Nanobody design against a Companilactobacillus PTS EIIA type-4 domain-containing protein

Target sequence: MALILMSHGNMAIETLKSAELIIGELPETVALGLQKSDGPETLKAKVETEIKKYYGKEPVFLIVDLLGGTPGNVAVNLTQDYPEMHVISGLNLPMVINYANQKFIGQDIEVNDIMKEGKDGIVDVNAFINAESDEDDEDE

Starting nanobody, numbered sequentially rather than by an antibody scheme: QVQLVESGGGLVQAEGSLRLSCLVSGDTDIFLGAGWYRQAPGKQREFVARISFLGTTGYADSVRGRFTISKDNSKKTLYLQMGSLQPEDTAVYYCRLGLPPSYWGQGTQVTVSS

Predicted structure:
């Protein structure tokens, strides 16, 4: 399976670097950024080059930063040409880590698990710490 | 490096229960996801269950509803609670980390008698 990350600027590139610092190198994974010199057509050409390496041979996952920005609009447009490609918005580090876990443990990638981990990775840390302390006190 | 040691296997009657453990040891700061596999005699090793870094679980269809995977990060231990065991669940059970390089344990035998 292949993973493509795409964002405004360097967000996707740096998210992949951060993920690989934690989990090691991810094979068949690339990150692309909409740079100041890019428009929708140049971004689409870049991502399509990466899609074509894998599409039809193995599952392709495309994760974008925002639905409704240029990367999101390019991704939506590409779903017409690549209907079996999995497209997700809201790129964050927990999503990339979950993809990696599934790739190395499970046989098939579950898109709903990537989405769930992306959402569950956002935690009110103050509330979490207070709930954990109350639970520990009750167990004593 | 990292070592995985499975335990908790044994002989059990059909409809019985077992709890497998997998202790992760070695030079790792993060327990970032793990899974269980099994291999019956004469068959290929097959996926059983996985648990992600944040606790999201997945199961093979053959065990969904009967088996529960869990982990304890502070003890670096992965668990598989197996209920409603059937003779078809007889296999050597292996744990695996879901990170490169992939590590396998030695396995623990589960035998379900009819």
């Amino acid at each position: 399976m292949a993973l493509i990350l795409m964002s405004h600027g360097n967000m996707a590139i740096e998210t992949l670097k951060s993920a690989e610092l934690i989990i090691g190198e991810l094979p068949e994974t690339v990150a692309l950024g909409l740079q100041k010199s890019d428009g929708p057509e140049t971004l689409k050409a870049k991502v399509e080059t990466e899609i074509k390496k894998y599409y039809g041979k193995e599952p392709v996952f495309l994760i974008v930063d925002l639905l409704g920005g240029t990367p999101g609009n390019v991704a939506v447009n590409l779903t017409q040409d690549y209907p079996e490609m999995h497209v997700i918005s809201g790129l964050n580090l927990p999503m990339v880590i979950n993809y990696a876990n599934q790739k190395f443990i499970g046989q098939d990638i579950e898109v709903n698990d990537i989405m769930k981990e992306g959402k569950d990775g956002i935690v009110d840390v103050n509330a979490f710490i207070n709930a954990e302390s109350d639970e520990d006190d009750e167990d004593e | 490096q990292v070592q995985l040691v499975e335990s908790g296997g044994g002989l059990v009657q059909a409809e019985g229960s077992l709890r497998l453990s997998c202790l992760v040891s070695g030079d790792t700061d993060i327990f970032l996801g793990a899974g269980w596999y099994r291999q019956a005699p004469g068959k290929q090793r097959e996926f059983v269950a996985r648990i992600s870094f944040l606790g999201t679980t997945g199961y093979a269809d053959s065990v969904r509803g009967r088996f529960t995977i869990s982990k304890d990060n502070s003890k670096k231990t992965l668990y598989l609670q197996m209920g409603s065991l059937q003779p078809e669940d007889t296999a050597v059970y292996y744990c695996r980390l879901g990170l490169p390089p992939s590590y396998w344990g030695q396995g623990t035998q589960v035998t379900v008698s009819s």

All structures and effects on binding here are a model's predictions, plausible guesses rather than measurements.

1. L32N swaps a hydrophobic CDR1 residue of the binder for a small amide. The starting design has no reliable placement on the target, so its contacts are unknown. With L32N in place, the starting design is predicted to remain the better binder. The mutant is equally hard to place, leaving no structural explanation.

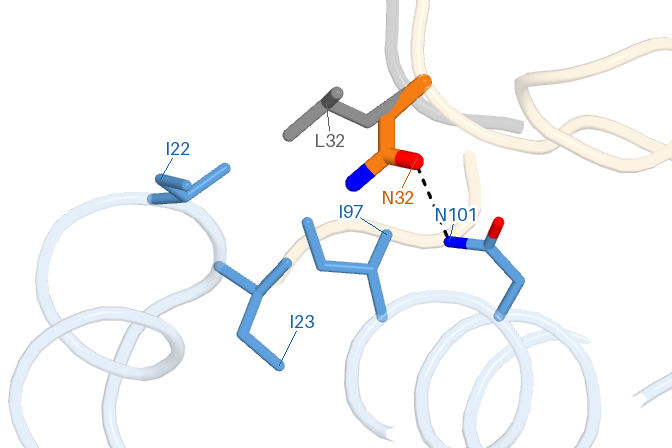
L32N near target I22, I23, I97 and N101, with the old side chain gray, the new one orange and target residues blue. Dashes in these pictures mark polar contacts in a single prediction; only those that persist from model to model count as bonds in the text.

2. R96V replaces a long, positive side chain at the base of CDR3, its partners unknown, with a short, branched one. What it produces is weaker predicted binding. The pose stays uncertain, though losing arginine's charge or hydrogen bonding may matter.

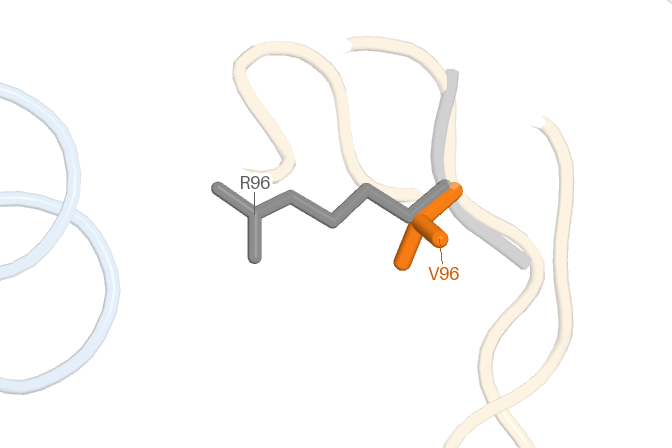
R96V with the two designs superimposed and no target residue close enough to draw.

3. G33H+R50K adds a ring in CDR1 and trades arginine for lysine in CDR2, where neither original residue has known contacts. In this mutant, the modelled interaction is weakened. No dependable pose emerges, and either mutation could be responsible.

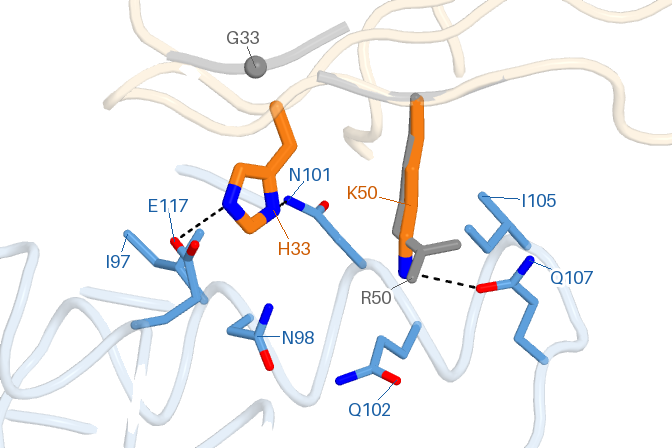
G33H+R50K, superimposed on the earlier design, near target N98, N101, Q102 and I105.

4. G33I+L99V puts branched side chains at unplaced positions in CDR1 and CDR3. The pair weakens predicted binding. Contacts remain unresolved, although this mutant shares the loss of binder G33 with the previous one.

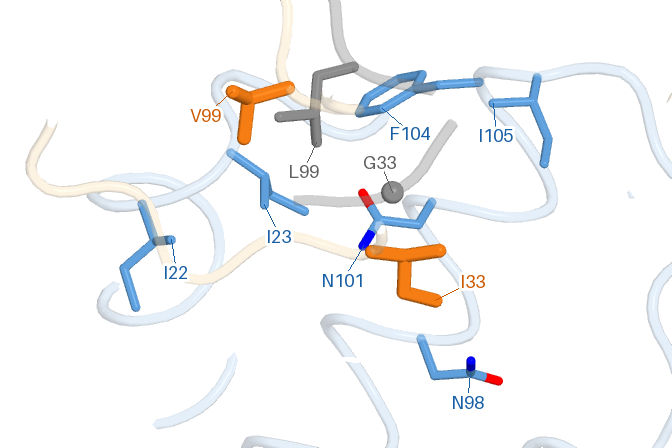
G33I+L99V near target I22, I23, N101 and F104.

5. I30F+G33Y introduces aromatic rings at two CDR1 positions without established partners. If it goes ahead, the starting design is expected to keep its lead. The added hydrophobic surface does not settle the binder on a site.

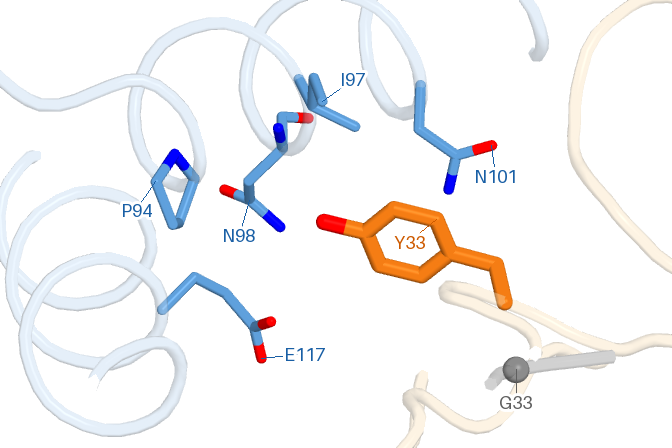
G33Y, superimposed on the earlier design, near target P94, I97, N98 and N101.

6. L54I+R96Y moves a side-chain branch in CDR2 and makes the base of CDR3 aromatic, again with no contacts to go on. The computed result is weaker binding. The pose is unresolved, but both mutants lacking binder R96 fall behind, which hints that the arginine is useful.

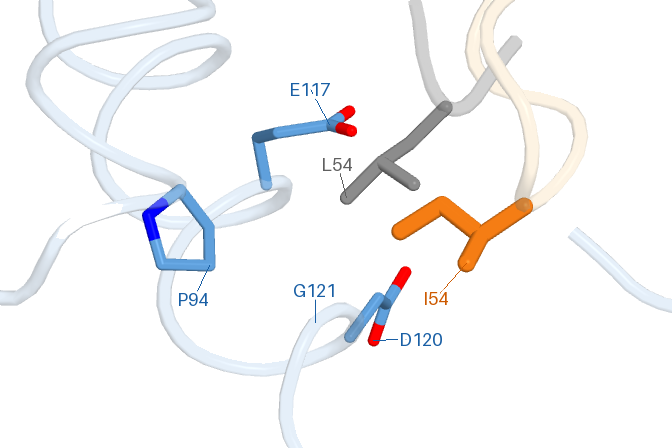
L54I near target P94, E117, D120 and G121.

7. A34L+G98A enlarges small residues in CDR1 and CDR3 whose partners are unknown. In this mutant, the predicted interaction is weakened. Without a trustworthy pose, the cause stays open.

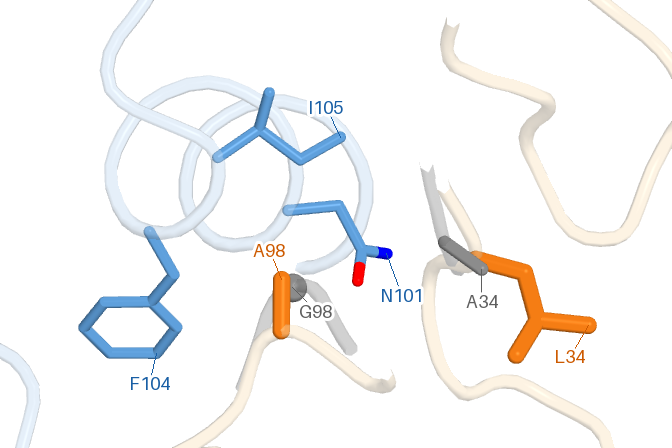
A34L+G98A near target N101, F104 and I105.

8. L32A+S52R trims an unplaced CDR1 residue and adds a long, positive side chain to CDR2. Together they weaken modelled binding. A positive charge might seem suited to this acidic target, but no convincing pose results.

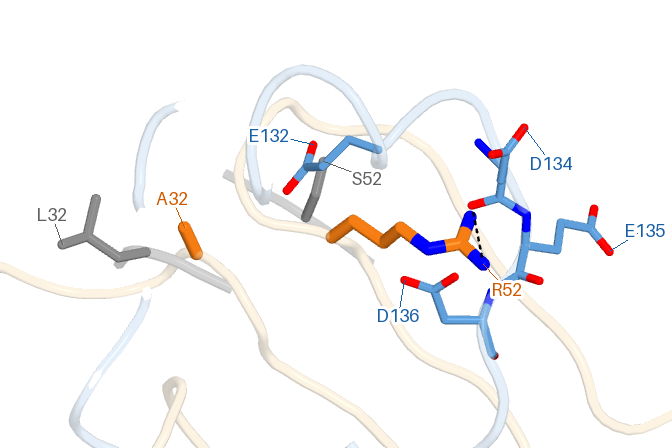
L32A+S52R, superimposed on the earlier design, with target E132, D134, E135 and D136.

9. D29N neutralizes a CDR1 aspartate of unknown contacts while keeping its shape. With this mutation, the starting design is predicted to be outperformed, and D29N is carried forward. The binder now has a credible pose, although its N29 makes no consistent contact. Removing a negative charge may ease the approach to an acidic target.

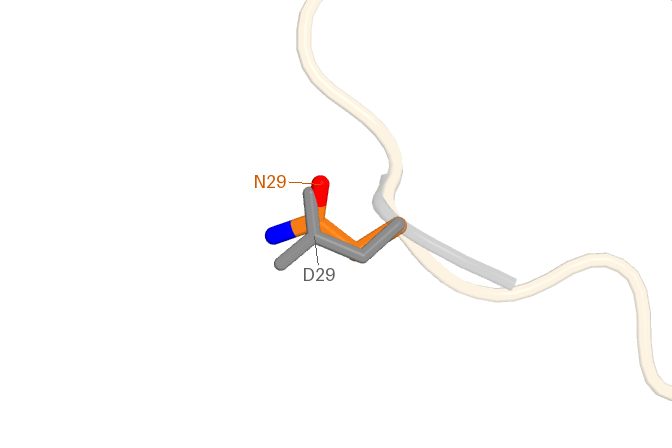
D29N, with no target residue close enough to draw.

10. G55F+L99T changes binder G55 in CDR2, whose backbone hydrogen-bonds to target E117, and L99 in CDR3, which rests against target I23. What it produces is tighter predicted binding, and both mutations are kept. T99 still meets I23, while F55 only grazes E117 and loses the hydrogen bond. These contacts do not explain the gain, and neither mutation can be credited alone.

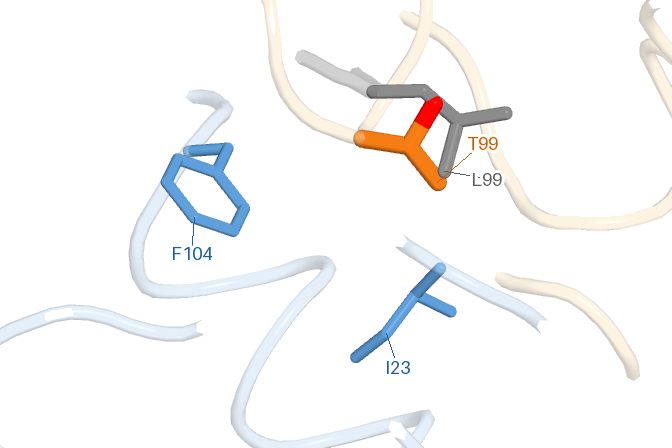
L99T beside target I23 and F104.

11. L54P+P100D alters binder L54, which lies against target E117 and D120, and P100, which sits on target I23, G24 and F104. In this mutant, the modelled interaction is greatly weakened. The pose becomes unreliable. Proline may distort CDR2, and aspartate probably suits the largely nonpolar patch under CDR3 poorly.

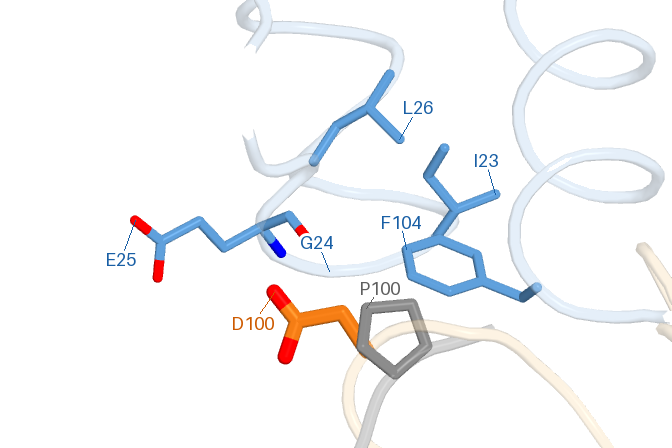
P100D, superimposed on the earlier design, near target I23, G24, E25 and F104.

12. G35N+S52N replaces binder G35, which brushes target I105, and S52, which hydrogen-bonds to target E117. The pair sharply weakens predicted binding. The binder loses its defined placement, perhaps because the amides crowd positions that suit small residues; the earlier S52R mutant is consistent with that.

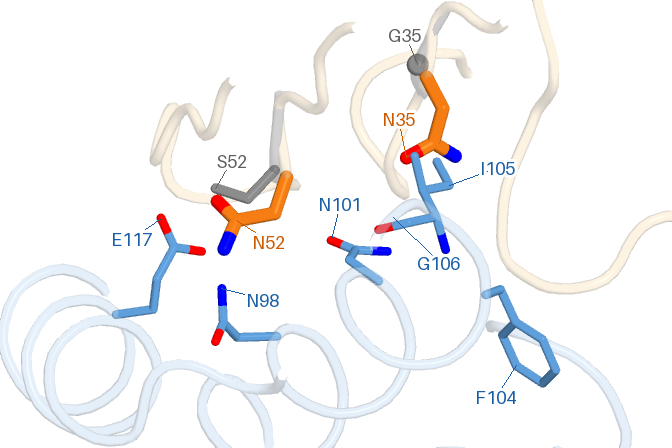
G35N+S52N, superimposed on the earlier design, near target N98, N101, I105 and E117.

13. A34M+P101S changes binder A34 in CDR1, in slight contact with target I105, and P101 in CDR3, which has no consistent partner. If it goes ahead, the best design so far is predicted to be outperformed by a wide margin, so both are kept. Neither position gains contacts, but the interface shifts. Binder F31 takes over from L32 in packing against target I22 and making a backbone hydrogen bond to target N101. Binder R50 gains a hydrogen bond to the target's D108 backbone, while binder T99 stops packing against target I23. The benefit is probably indirect, through reshaped loops, and could come from either mutation.

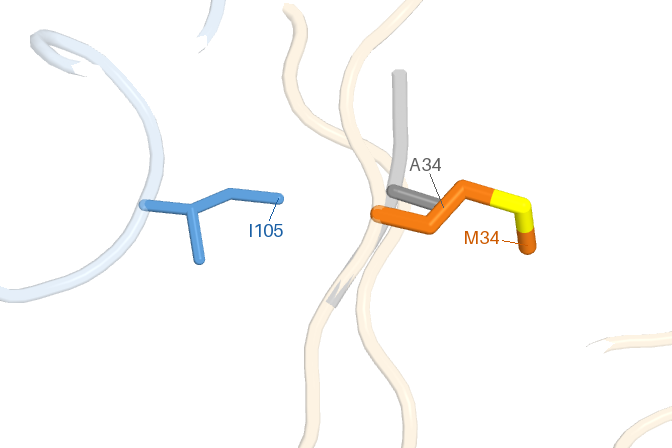
A34M beside target I105.

14. G33Q+Y59N replaces binder G33, which skims target N101 and I105, and Y59 in CDR2, which has no lasting contact. The computed result is much weaker binding. No reliable pose survives. Glutamine may not fit so near the target helix, though Y59N could also contribute.

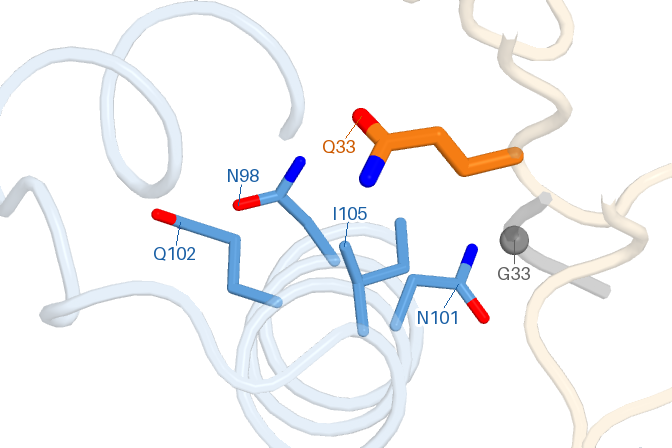
G33Q near target N98, N101, Q102 and I105.

15. F31V+T56V changes binder F31, which engages target I22 and N101, and T56 in CDR2, which packs against target D113 and E117 and hydrogen-bonds to E117 through both backbone and side chain. In this mutant, the predicted interaction is greatly weakened. V31 hardly reaches I22; V56 packs against D113, K116 and E117; and the hydrogen bonds at both positions vanish. Binder N29 and R50 lose hydrogen bonds to the backbones of target I22 and D108, respectively, and binder S52 leaves target N101. New packing of binder Y37 on target I105 and a salt bridge from R50 to target D113 do not compensate. Both the ring and the hydroxyl probably matter, but they are not tested separately.

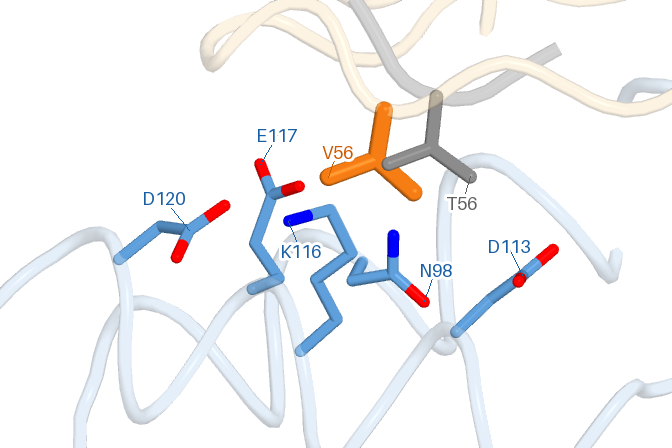
T56V near target D113, K116, E117 and D120.

16. G33P puts a rigid residue in place of the binder glycine lightly touching target N101 and I105. This mutation severely weakens modelled binding. The pose is no longer dependable. Every mutant replacing G33 has fared worse, and this one isolates the position, suggesting a need for glycine's small size or backbone freedom.

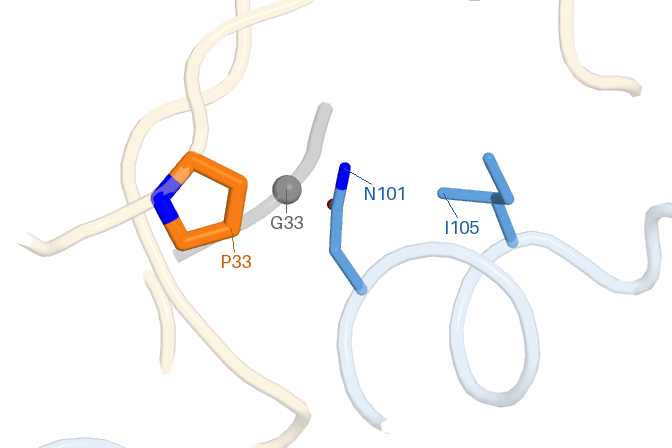
G33P beside target N101 and I105.

17. F55I+T99I places isoleucine at binder F55 and T99, which only graze target E117 and F104, respectively. With this pair, the best design so far is expected to stay far ahead. The mutant cannot be placed reliably. Such light contacts hardly explain the loss, so loop shape may be involved.

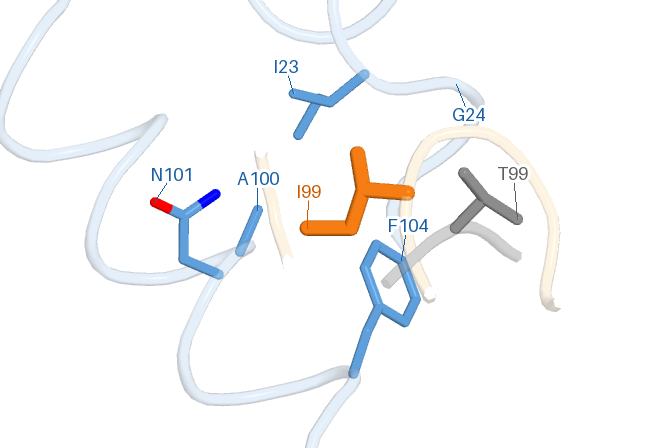
T99I, superimposed on the earlier design, near target I23, G24 and F104.

18. R50I+G58K changes two CDR2 residues. Binder R50 packs against target Q102 and I105 and hydrogen-bonds to Q102 and the backbones of I105 and D108; G58 has no consistent contact. What the pair produces is far weaker predicted binding. The pose becomes uncertain, plausibly because isoleucine cannot supply arginine's hydrogen bonds. The earlier R50K mutant also falls behind, though neither isolates the position.

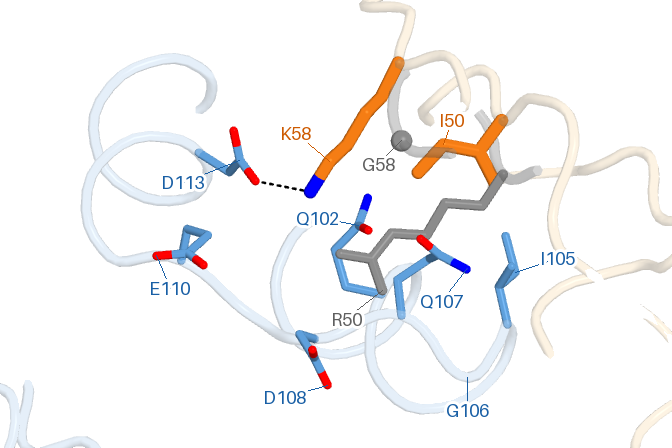
R50I+G58K near target Q102, I105, D108 and D113.

The best design overall is mutant 13, carrying D29N+A34M+G55F+L99T+P101S. It has a well-defined modelled interface and is predicted to bind far better than the start.

Final sequence: QVQLVESGGGLVQAEGSLRLSCLVSGDTNIFLGMGWYRQAPGKQREFVARISFLFTTGYADSVRGRFTISKDNSKKTLYLQMGSLQPEDTAVYYCRLGTPSSYWGQGTQVTVSS

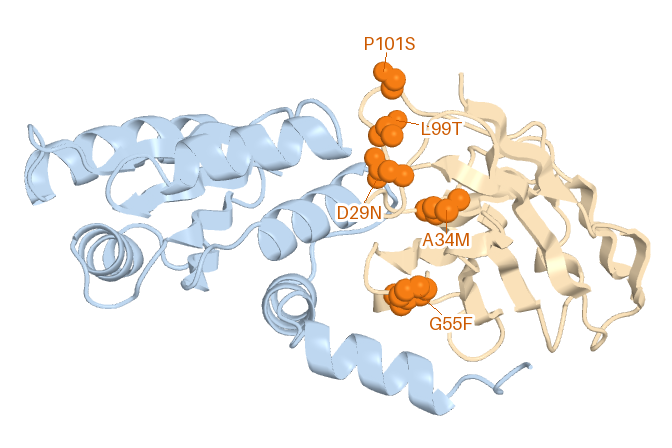
The final complex, with the target pale blue, the binder pale orange and side chains differing from the start as orange spheres.

The predictions favor a binder that covers the target's hydrophobic helix residues and surrounds them with hydrogen bonds. In CDR1, that means aromatic F31 on target I22, aliphatic L32 on target I23, and neutral N29 bonding to the I22 backbone. In CDR2, they favor the hydroxyls of S52 and T56 for target E117, L54 against target E117 and D120, and long, hydrogen-donating R50 reaching target Q102, I105 and D108. Binder F53, never varied, covers target P94, I97, N98 and E117, and its backbone, like that of F31, bonds to target N101. In CDR3, R96 bonds to the target's F104 backbone and nonpolar P100 rests on target G24, E25 and F104. Framework Y37 and F47, also untested, engage the target's I105 to Q107 stretch.

The predictions also favor keeping binder M34, F55, T99 and S101 despite their few contacts. They argue most directly against replacing binder G33 or R96, or restoring the negative charge at position 29. On the weaker evidence of paired mutations, they discourage enlarging binder G35 or S52, shrinking F31, removing the polar groups of R50 or T56, and placing proline at 54 or an acid at 100.